A tyrosine, the only aromatic residue in the site, sits on a helix between a leucine and an arginine. It belongs to the target, methylphosphotriester-DNA--protein-cysteine S-methyltransferase from Oscillospiraceae.

Target sequence: MTDRQRWQAVLDNDRRYDGAFFYGVASTGIFCRPSCPSRPPRRDRVRFFPTADAALAAGFRPCKRCRPDLTDFSPGQEVAAEAMALLHRHFRDQADLSAALNGLGLSRRRLADLFQAAYGTTLHGCLGTLRVTEACRLLRETDQPVAQIAGEAGFDSLSAFYRAFRSGTGQSPLAYRRSAHSAPDKSSGPC

Starting minibinder: MSEEERILQMFDAEMETMMEMYQNMVREVNKNGGSEESMERVKMMEEMIAEFEEAKEEYKKMIEQ

This is the structural model for those sequences.
Amino acid sequence: MTDRQRWQAVLDNDRRYDGAFFYGVASTGIFCRPSCPSRPPRRDRVRFFPTADAALAAGFRPCKRCRPDLTDFSPGQEVAAEAMALLHRHFRDQADLSAALNGLGLSRRRLADLFQAAYGTTLHGCLGTLRVTEACRLLRETDQPVAQIAGEAGFDSLSAFYRAFRSGTGQSPLAYRRSAHSAPDKSSGPC
Amino acid sequence: MSEEERILQMFDAEMETMMEMYQNMVREVNKNGGSEESMERVKMMEEMIAEFEEAKEEYKKMIEQ
Repeated sequence: MTDRQRWQAVLDNDRRYDGAFFYGVASTGIFCRPSCPSRPPRRDRVRFFPTADAALAAGFRPCKRCRPDLTDFSPGQEVAAEAMALLHRHFRDQADLSAALNGLGLSRRRLADLFQAAYGTTLHGCLGTLRVTEACRLLRETDQPVAQIAGEAGFDSLSAFYRAFRSGTGQSPLAYRRSAHSAPDKSSGPC
Repeated sequence: MSEEERILQMFDAEMETMMEMYQNMVREVNKNGGSEESMERVKMMEEMIAEFEEAKEEYKKMIEQ
């Protein structure tokens, strides 16, 4: 394998080459696997190594994101799992969620690609499902006005809430609340 | 534009107006505490929005046939 081919594999984040080579970044002193989710370094800062031990012997330390020192680690799946955990923790507050996702240190496009690859759904679609599910819970468990429930579930506009709720449940929020009251058995929809 | 598009735009415009009024009513109840009468008006507006949203959905189904 030529260094040109290795470099192209790094640019493509090609996990087929994980374990085939490693690359060290002189400016940071870290080494990575080809599938590392971090932005690729400048080509003139890169050294290639045939093994993790060779990189360690050269004074490089393993990247915490892609863990090139580990055999059965999938950095794209681990980042996607971290994003999913952040969605569950922060879906109610868009500012907190945005800050938490930015803390992953990836572009939104890169994160979206990794999330779609791991879960088969978009990060935005999953967020909508979490918010509608919470709204369903609040509609069953409280007498709060629908507008207040929409805000507490994380929606920033009432019209966006009504559209998302209809899309997710097939019903208006008030129709959902009424059917949950009169039918103690399970209702249809994602709730 | 088509007549169907014009009707859907009318639904959306009225929905936005009703939702704005409803949200203001809820904010006022939250700020000042709810009387029985003010909570009844909030529930009435909530019902009107639900009925109007359902009417829009029925219209959409009708024009899809």

Structures and changes in binding were predicted by computer, and none was measured experimentally. The binder had two helices and 65 residues, so all higher residue numbers belong to the target. Each design was built on the best so far, called the reference, and compared with it.

## Design 1

The changes were p.Glu16Lys, p.Tyr22His and p.Glu57Lys. On the first helix, Glu16 had hydrogen-bonded to Ser159, while Tyr22 bonded to the backbone of Val146 and Ala147 and lay against Ala147 and Leu158. On the second, Glu57 had touched Arg166. Predicted affinity fell sharply, and no reliable pose emerged. Histidine may have been too short to replace tyrosine, though two charge reversals clouded the cause.

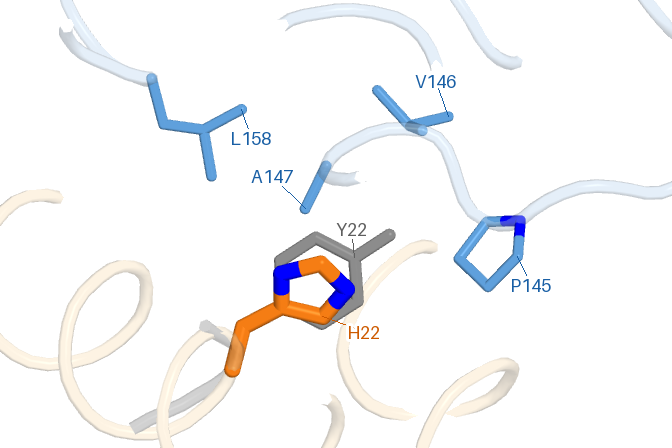
The change p.Tyr22His on the reference pose, old side chain gray and new orange, with target Val146, Ala147 and Leu158 in blue. Dashes in these pictures mark polar contacts in a single prediction; some don't hold up in repeat predictions, and the text doesn't count them.

## Design 2

This design combined p.Asn30Ser, p.Glu47Val and p.Glu54Phe. Asn30 had grazed Gln148, while Glu47 and Glu54 formed salt bridges with Arg178 and Arg166. The prediction was about level, and the reference stayed. Both bridges vanished and Val26 gained contact with Ala147, suggesting that neither bridge was essential.

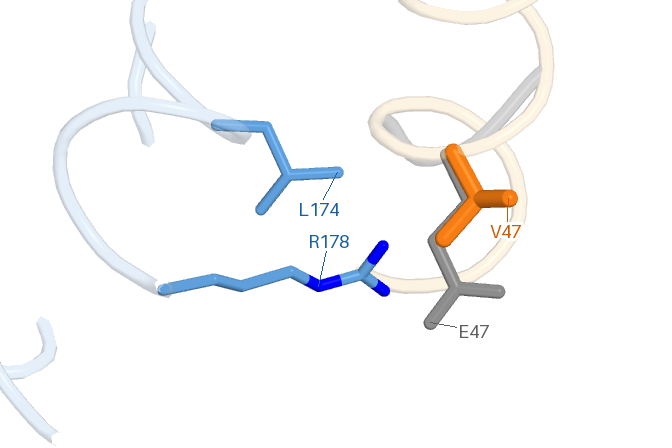
The change p.Glu47Val beside target Leu174 and Arg178.

## Design 3

Here p.Tyr22Phe removed the backbone-binding hydroxyl, p.Gln23Leu altered a contact with Leu158, and p.Glu53Ile removed a salt bridge to Arg166. The design came out far behind in the prediction, without a dependable pose. Since phenylalanine kept the ring, the missing hydroxyl was a plausible, unisolated cause.

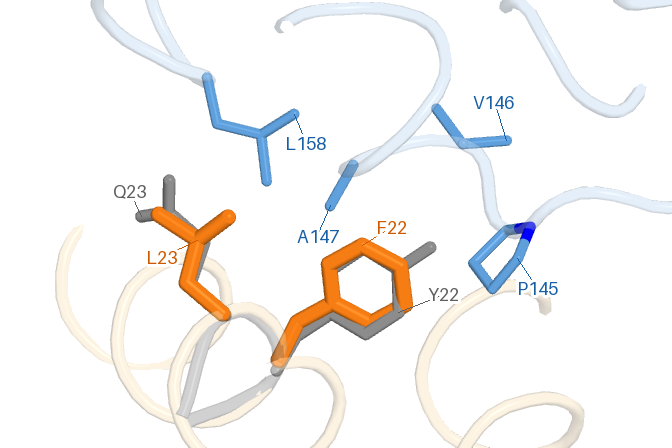
Overlay of p.Tyr22Phe and p.Gln23Leu near target Val146, Ala147 and Leu158.

## Design 4

The second helix received p.Ala50Phe, p.Glu53Lys and p.Glu54Asp. Ala50 had rested on Leu174, and both glutamates had paired with Arg166. By the score, this was far inferior, and placement was uncertain. Phenylalanine may have crowded Leu174, or lysine repelled Arg166.

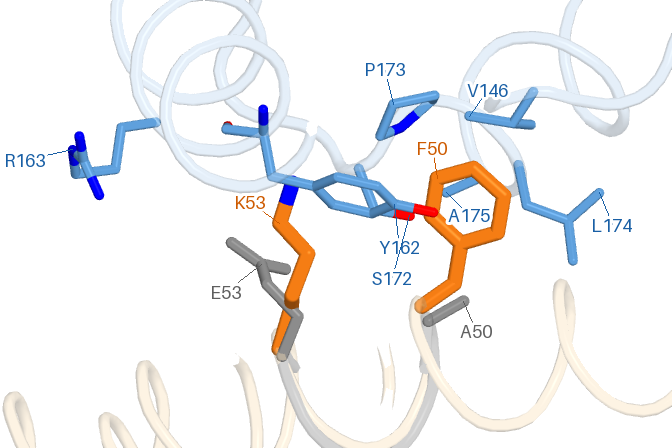
Overlay of p.Ala50Phe and p.Glu53Lys near target Tyr162 and Leu174.

## Design 5

Next came p.Met19Glu, p.Tyr22Gln and p.Lys43Ile. Met19 had nestled against Leu158, Ser159 and Tyr162, Tyr22 had held the target backbone, and Lys43 had no lasting partner. Predicted affinity dropped steeply, leaving no trustworthy pose. Burying a charge and losing the ring could both have weakened hydrophobic packing.

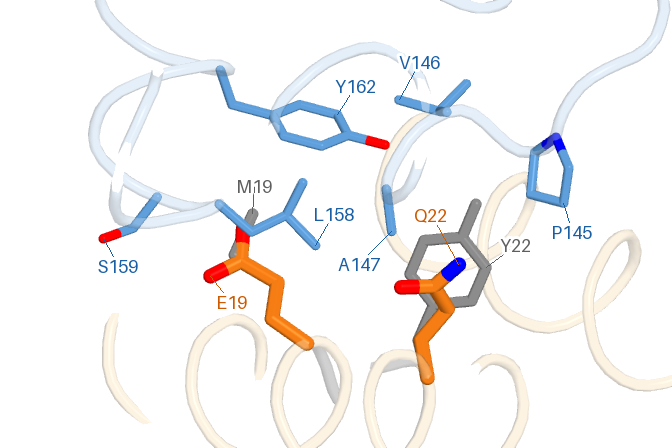
Overlay of p.Met19Glu and p.Tyr22Gln near target Ala147, Leu158 and Tyr162.

## Design 6

The changes p.Tyr22Ile, p.Ile49Trp and p.Glu57Trp replaced the backbone-binding tyrosine and residues touching Tyr162 and Arg166. The prediction put this design far behind and could not place it reliably. Lost hydrogen bonds or tryptophan's bulk may have been responsible.

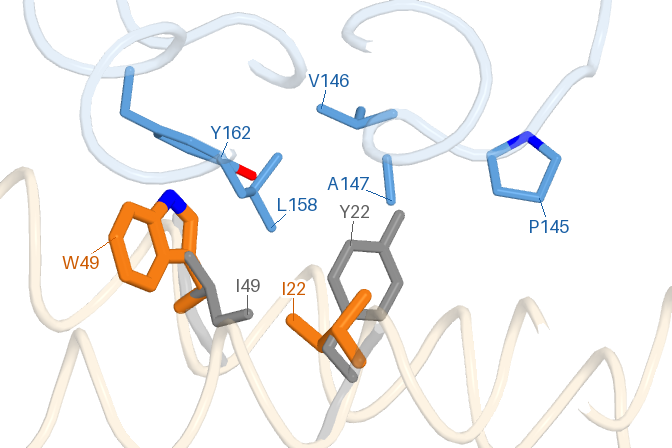
Overlay of p.Tyr22Ile and p.Ile49Trp near target Val146, Leu158 and Tyr162.

## Design 7

This design carried p.Val26Ile, p.Glu54Asp and p.Glu57Gln. Val26 had leaned on Pro145, and both glutamates had met Arg166. Predicted affinity fell a long way. All three replacements kept their partners, so the contacts did not explain the loss.

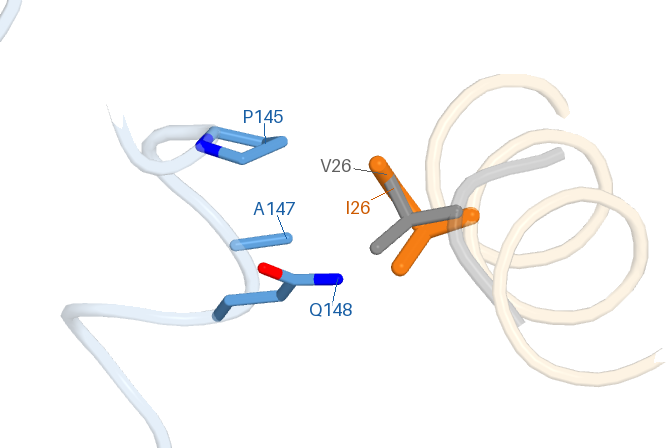
The change p.Val26Ile beside target Pro145, Ala147 and Gln148.

## Design 8

The changes were p.Asp12Glu, p.Ala50Glu and p.Glu53Leu. Asp12 had no stable contact, Ala50 had touched Leu174, and Glu53 had paired with Arg166. The design came out ahead in the prediction and became the reference. Glu50 hydrogen-bonded to Ser172 and the Leu174 backbone, and Leu53 settled against Tyr162, although Glu16 lost its bond to Ser159. A carboxylate can cap exposed backbone amides at the start of a helix, and leucine suits an aromatic face, so either could have helped.

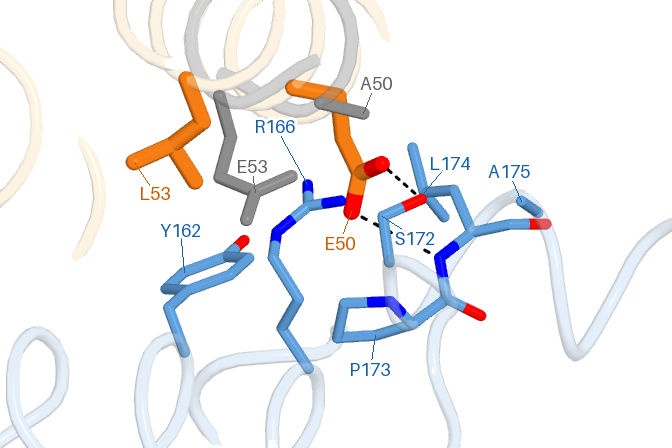
The changes p.Ala50Glu and p.Glu53Leu beside target Tyr162, Ser172 and Leu174.

## Design 9

The first helix received p.Met19Phe and p.Gln23Ile. Both old residues had touched Leu158, with Met19 also reaching Ser159 and Tyr162. Predicted affinity rose, and both changes were kept. Their partners stayed the same, while Glu50 added packing against Ser172. Stiffer, nonpolar side chains probably covered the Leu158 patch better.

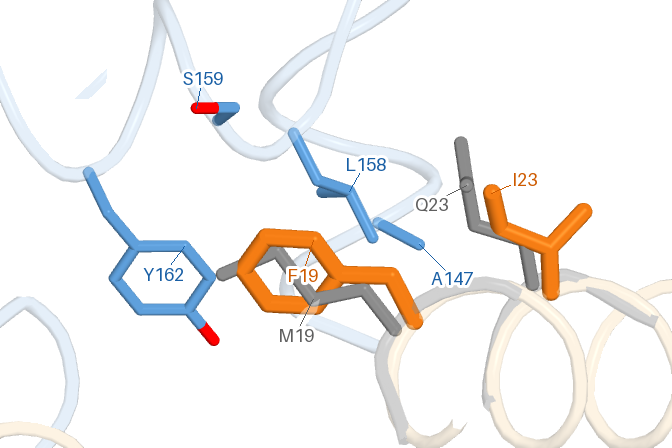
The changes p.Met19Phe and p.Gln23Ile beside target Leu158, Ser159 and Tyr162.

## Design 10

This design combined p.Val42Asn, p.Glu46Leu and p.Glu50Ser. Val42 had touched Pro145, Glu46 had bonded to the Val146 backbone, and Glu50 to Ser172 and Leu174. It was much inferior by the score. In a different pose, Asn42 lost contact, Leu46 lay against Pro145, Ala147 and Gln148, and Ser50 only brushed Pro145. The two carboxylates had probably helped orient the second helix.

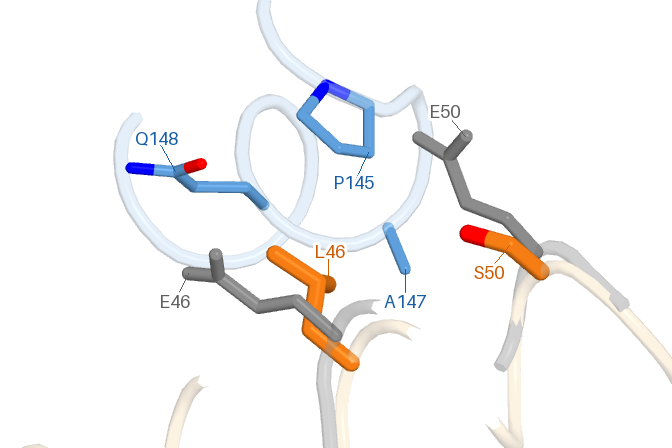
The changes p.Glu46Leu and p.Glu50Ser near target Pro145 and Gln148, with the old binder overlaid on the new pose.

## Design 11

Here p.Met1Pro altered the free terminus, and p.Asn30Gln lengthened a residue that had grazed Gln148. Predicted affinity held about steady, and neither was kept. Gln30 gained a hydrogen bond to Gln148, perhaps worth little more than one to water.

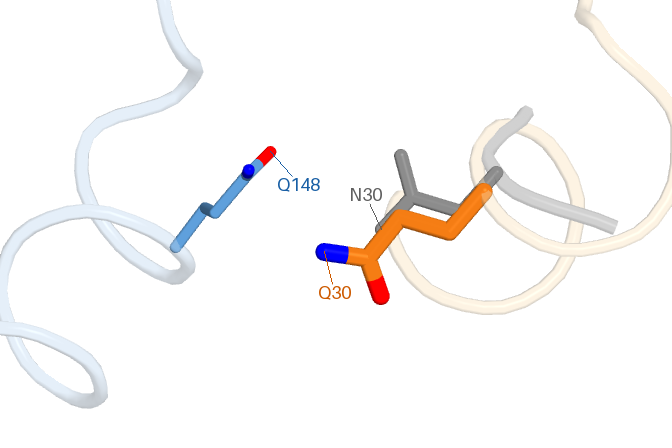
The change p.Asn30Gln beside target Gln148.

## Design 12

Next were p.Phe19Trp, p.Tyr22Trp and p.Asn30Asp, at residues that had met the Leu158 patch, the Val146 and Ala147 backbone and, faintly, Gln148. The design finished far behind in the prediction. Its pose shifted, with Trp19 bonding to Ser159, Asp30 pairing with Arg177 and Trp22 merely resting on Val146. The new contacts apparently could not replace tyrosine's backbone bonds.

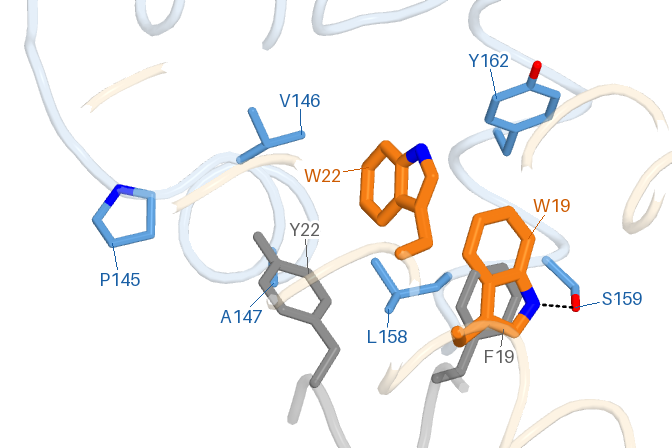
The changes p.Phe19Trp and p.Tyr22Trp beside target Val146, Leu158 and Ser159.

## Design 13

The changes were p.Tyr22Arg, p.Ile23Leu and p.Val42Pro. Tyr22 had held the target backbone, Ile23 had touched Leu158, and Val42 had met Pro145. Predicted affinity plunged, with no credible pose. Arginine probably mimicked tyrosine poorly, and proline may have distorted the second helix.

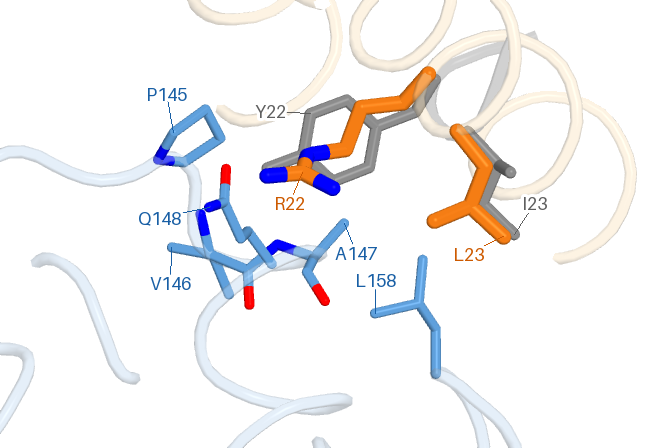
Overlay of p.Tyr22Arg and p.Ile23Leu near target Val146, Ala147 and Leu158.

## Design 14

This design carried p.Met15Arg, p.Glu36Lys and p.Glu54Asp. Met15 had skimmed Ser159, and neither glutamate had a steady partner in the reference. It was superior by the score and was carried forward. Arg15 hydrogen-bonded to Ser159, Asp54 formed a salt bridge with Arg166, and Lys36 stayed free. Either new contact may have helped, but Asp54 had also appeared in designs 4 and 7, so it was no guarantee of a gain.

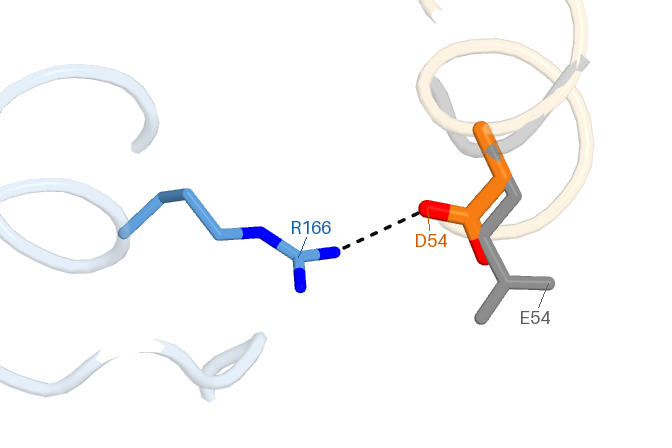
The change p.Glu54Asp beside target Arg166.

## Design 15

Of the residues altered by p.Glu4Asp, p.Asn30Gln and p.Lys43Arg, only Asn30 had reached the target, lightly, at Gln148. The prediction was roughly a tie, so the reference stood. Gln30 again bonded to Gln148, Arg43 brushed Asp143, and Val26 met Ala147. These additions seemed to contribute little.

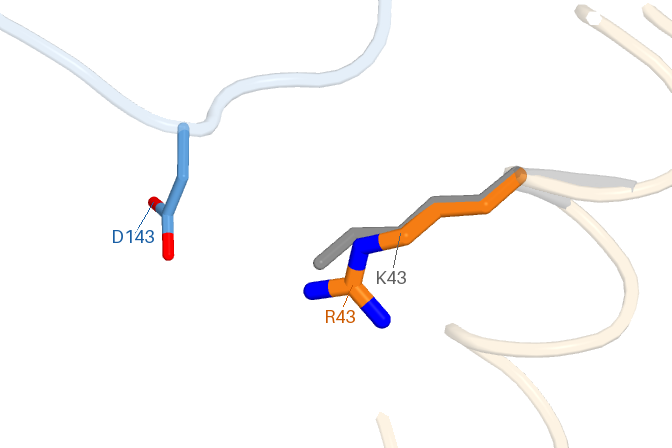
The change p.Lys43Arg beside target Asp143.

## Design 16

The first helix received p.Arg15Lys, p.Ile23Phe and p.Asn30Lys, where the old residues had met Ser159, Leu158 and, marginally, Gln148. Predicted affinity fell. Lys15 kept the hydrogen bond, Phe23 added Ala147, Glu50 reached Tyr162, and Lys30 had no stable partner. These contacts offered no clear explanation.

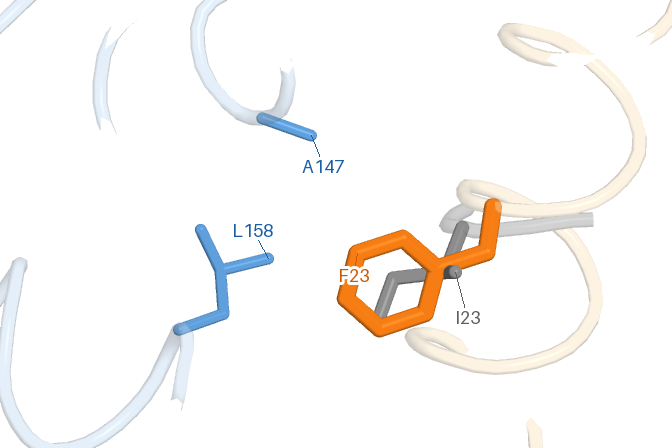
The change p.Ile23Phe beside target Ala147 and Leu158.

## Design 17

This design combined p.Val26Trp, p.Glu47Leu and p.Glu50Tyr. Val26 had rested on Pro145, Glu47 had by now only grazed Leu174, and Glu50 had bonded to Ser172 and Leu174. The result was far inferior by the score, its pose unresolved. Losing the carboxylate while adding two large rings probably spoiled the fit.

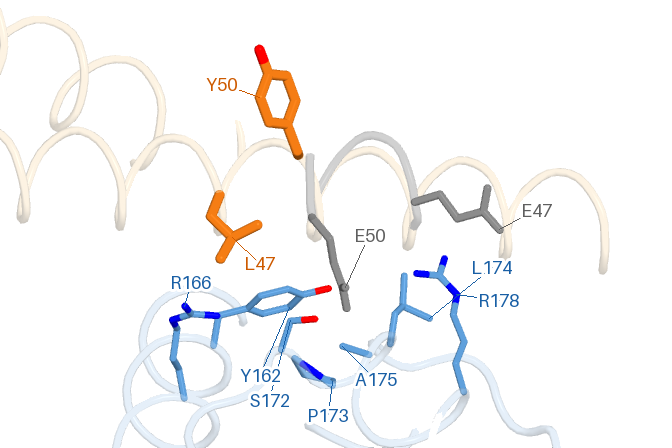
The changes p.Glu47Leu and p.Glu50Tyr with target Ser172, Leu174 and Arg178.

## Design 18

The changes p.Tyr22Leu, p.Glu46Phe and p.Glu50Gln replaced all three side chains bonded to the target backbone at Val146, Ala147 and Leu174. Predicted affinity fell heavily, and no convincing pose remained. Leucine and phenylalanine side chains cannot make those bonds, and glutamine lacks the charge, which likely explained the loss.

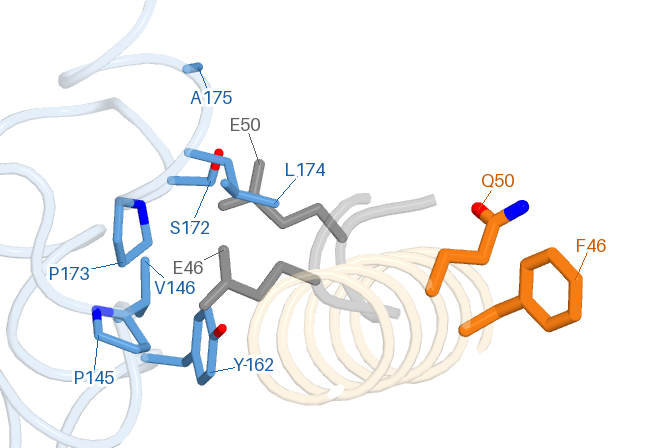
The changes p.Glu46Phe and p.Glu50Gln with target Val146, Ser172 and Leu174.

## What the target wants

Design 14 was the best overall, far ahead of the start in the prediction. It accumulated p.Asp12Glu, p.Met15Arg, p.Met19Phe, p.Gln23Ile, p.Glu36Lys, p.Ala50Glu, p.Glu53Leu and p.Glu54Asp.

Final sequence: MSEEERILQMFEAERETMFEMYINMVREVNKNGGSKESMERVKMMEEMIEEFLDAKEEYKKMIEQ

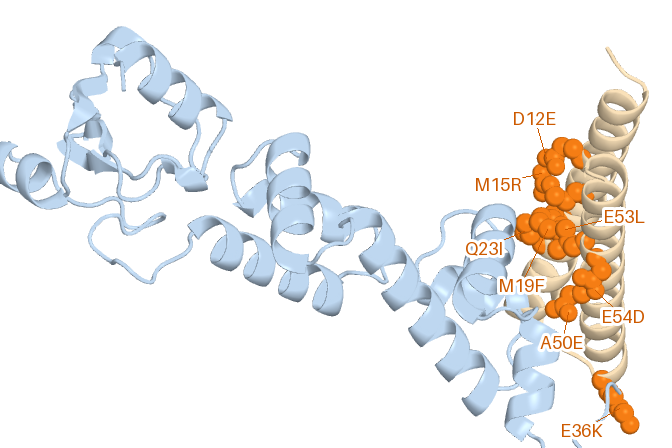
The final complex, target pale blue and binder pale orange, with side chains changed from the start as orange spheres.

The predictions favored three polar anchors on the binder: Tyr22 to the backbone of Val146 and Ala147, Glu46 to that of Val146, and Glu50 to Ser172 and the Leu174 backbone. Every design that replaced one fell far behind, though always with other changes alongside.

Around these, they favored nonpolar packing: Phe19 and Ile23 on Leu158, Phe19, Ile49 and Leu53 on Tyr162, and Val26, Met39 and Val42 on Pro145. Arg15 and Asp54 supplied polar contacts to Ser159 and Arg166, whereas an extra bond to Gln148 brought no evident gain. With the same caution about grouped changes, the predictions argued against large rings at binder positions 23, 26, 49 and 50, an acid at 19, lysine at 53 and proline within the second helix.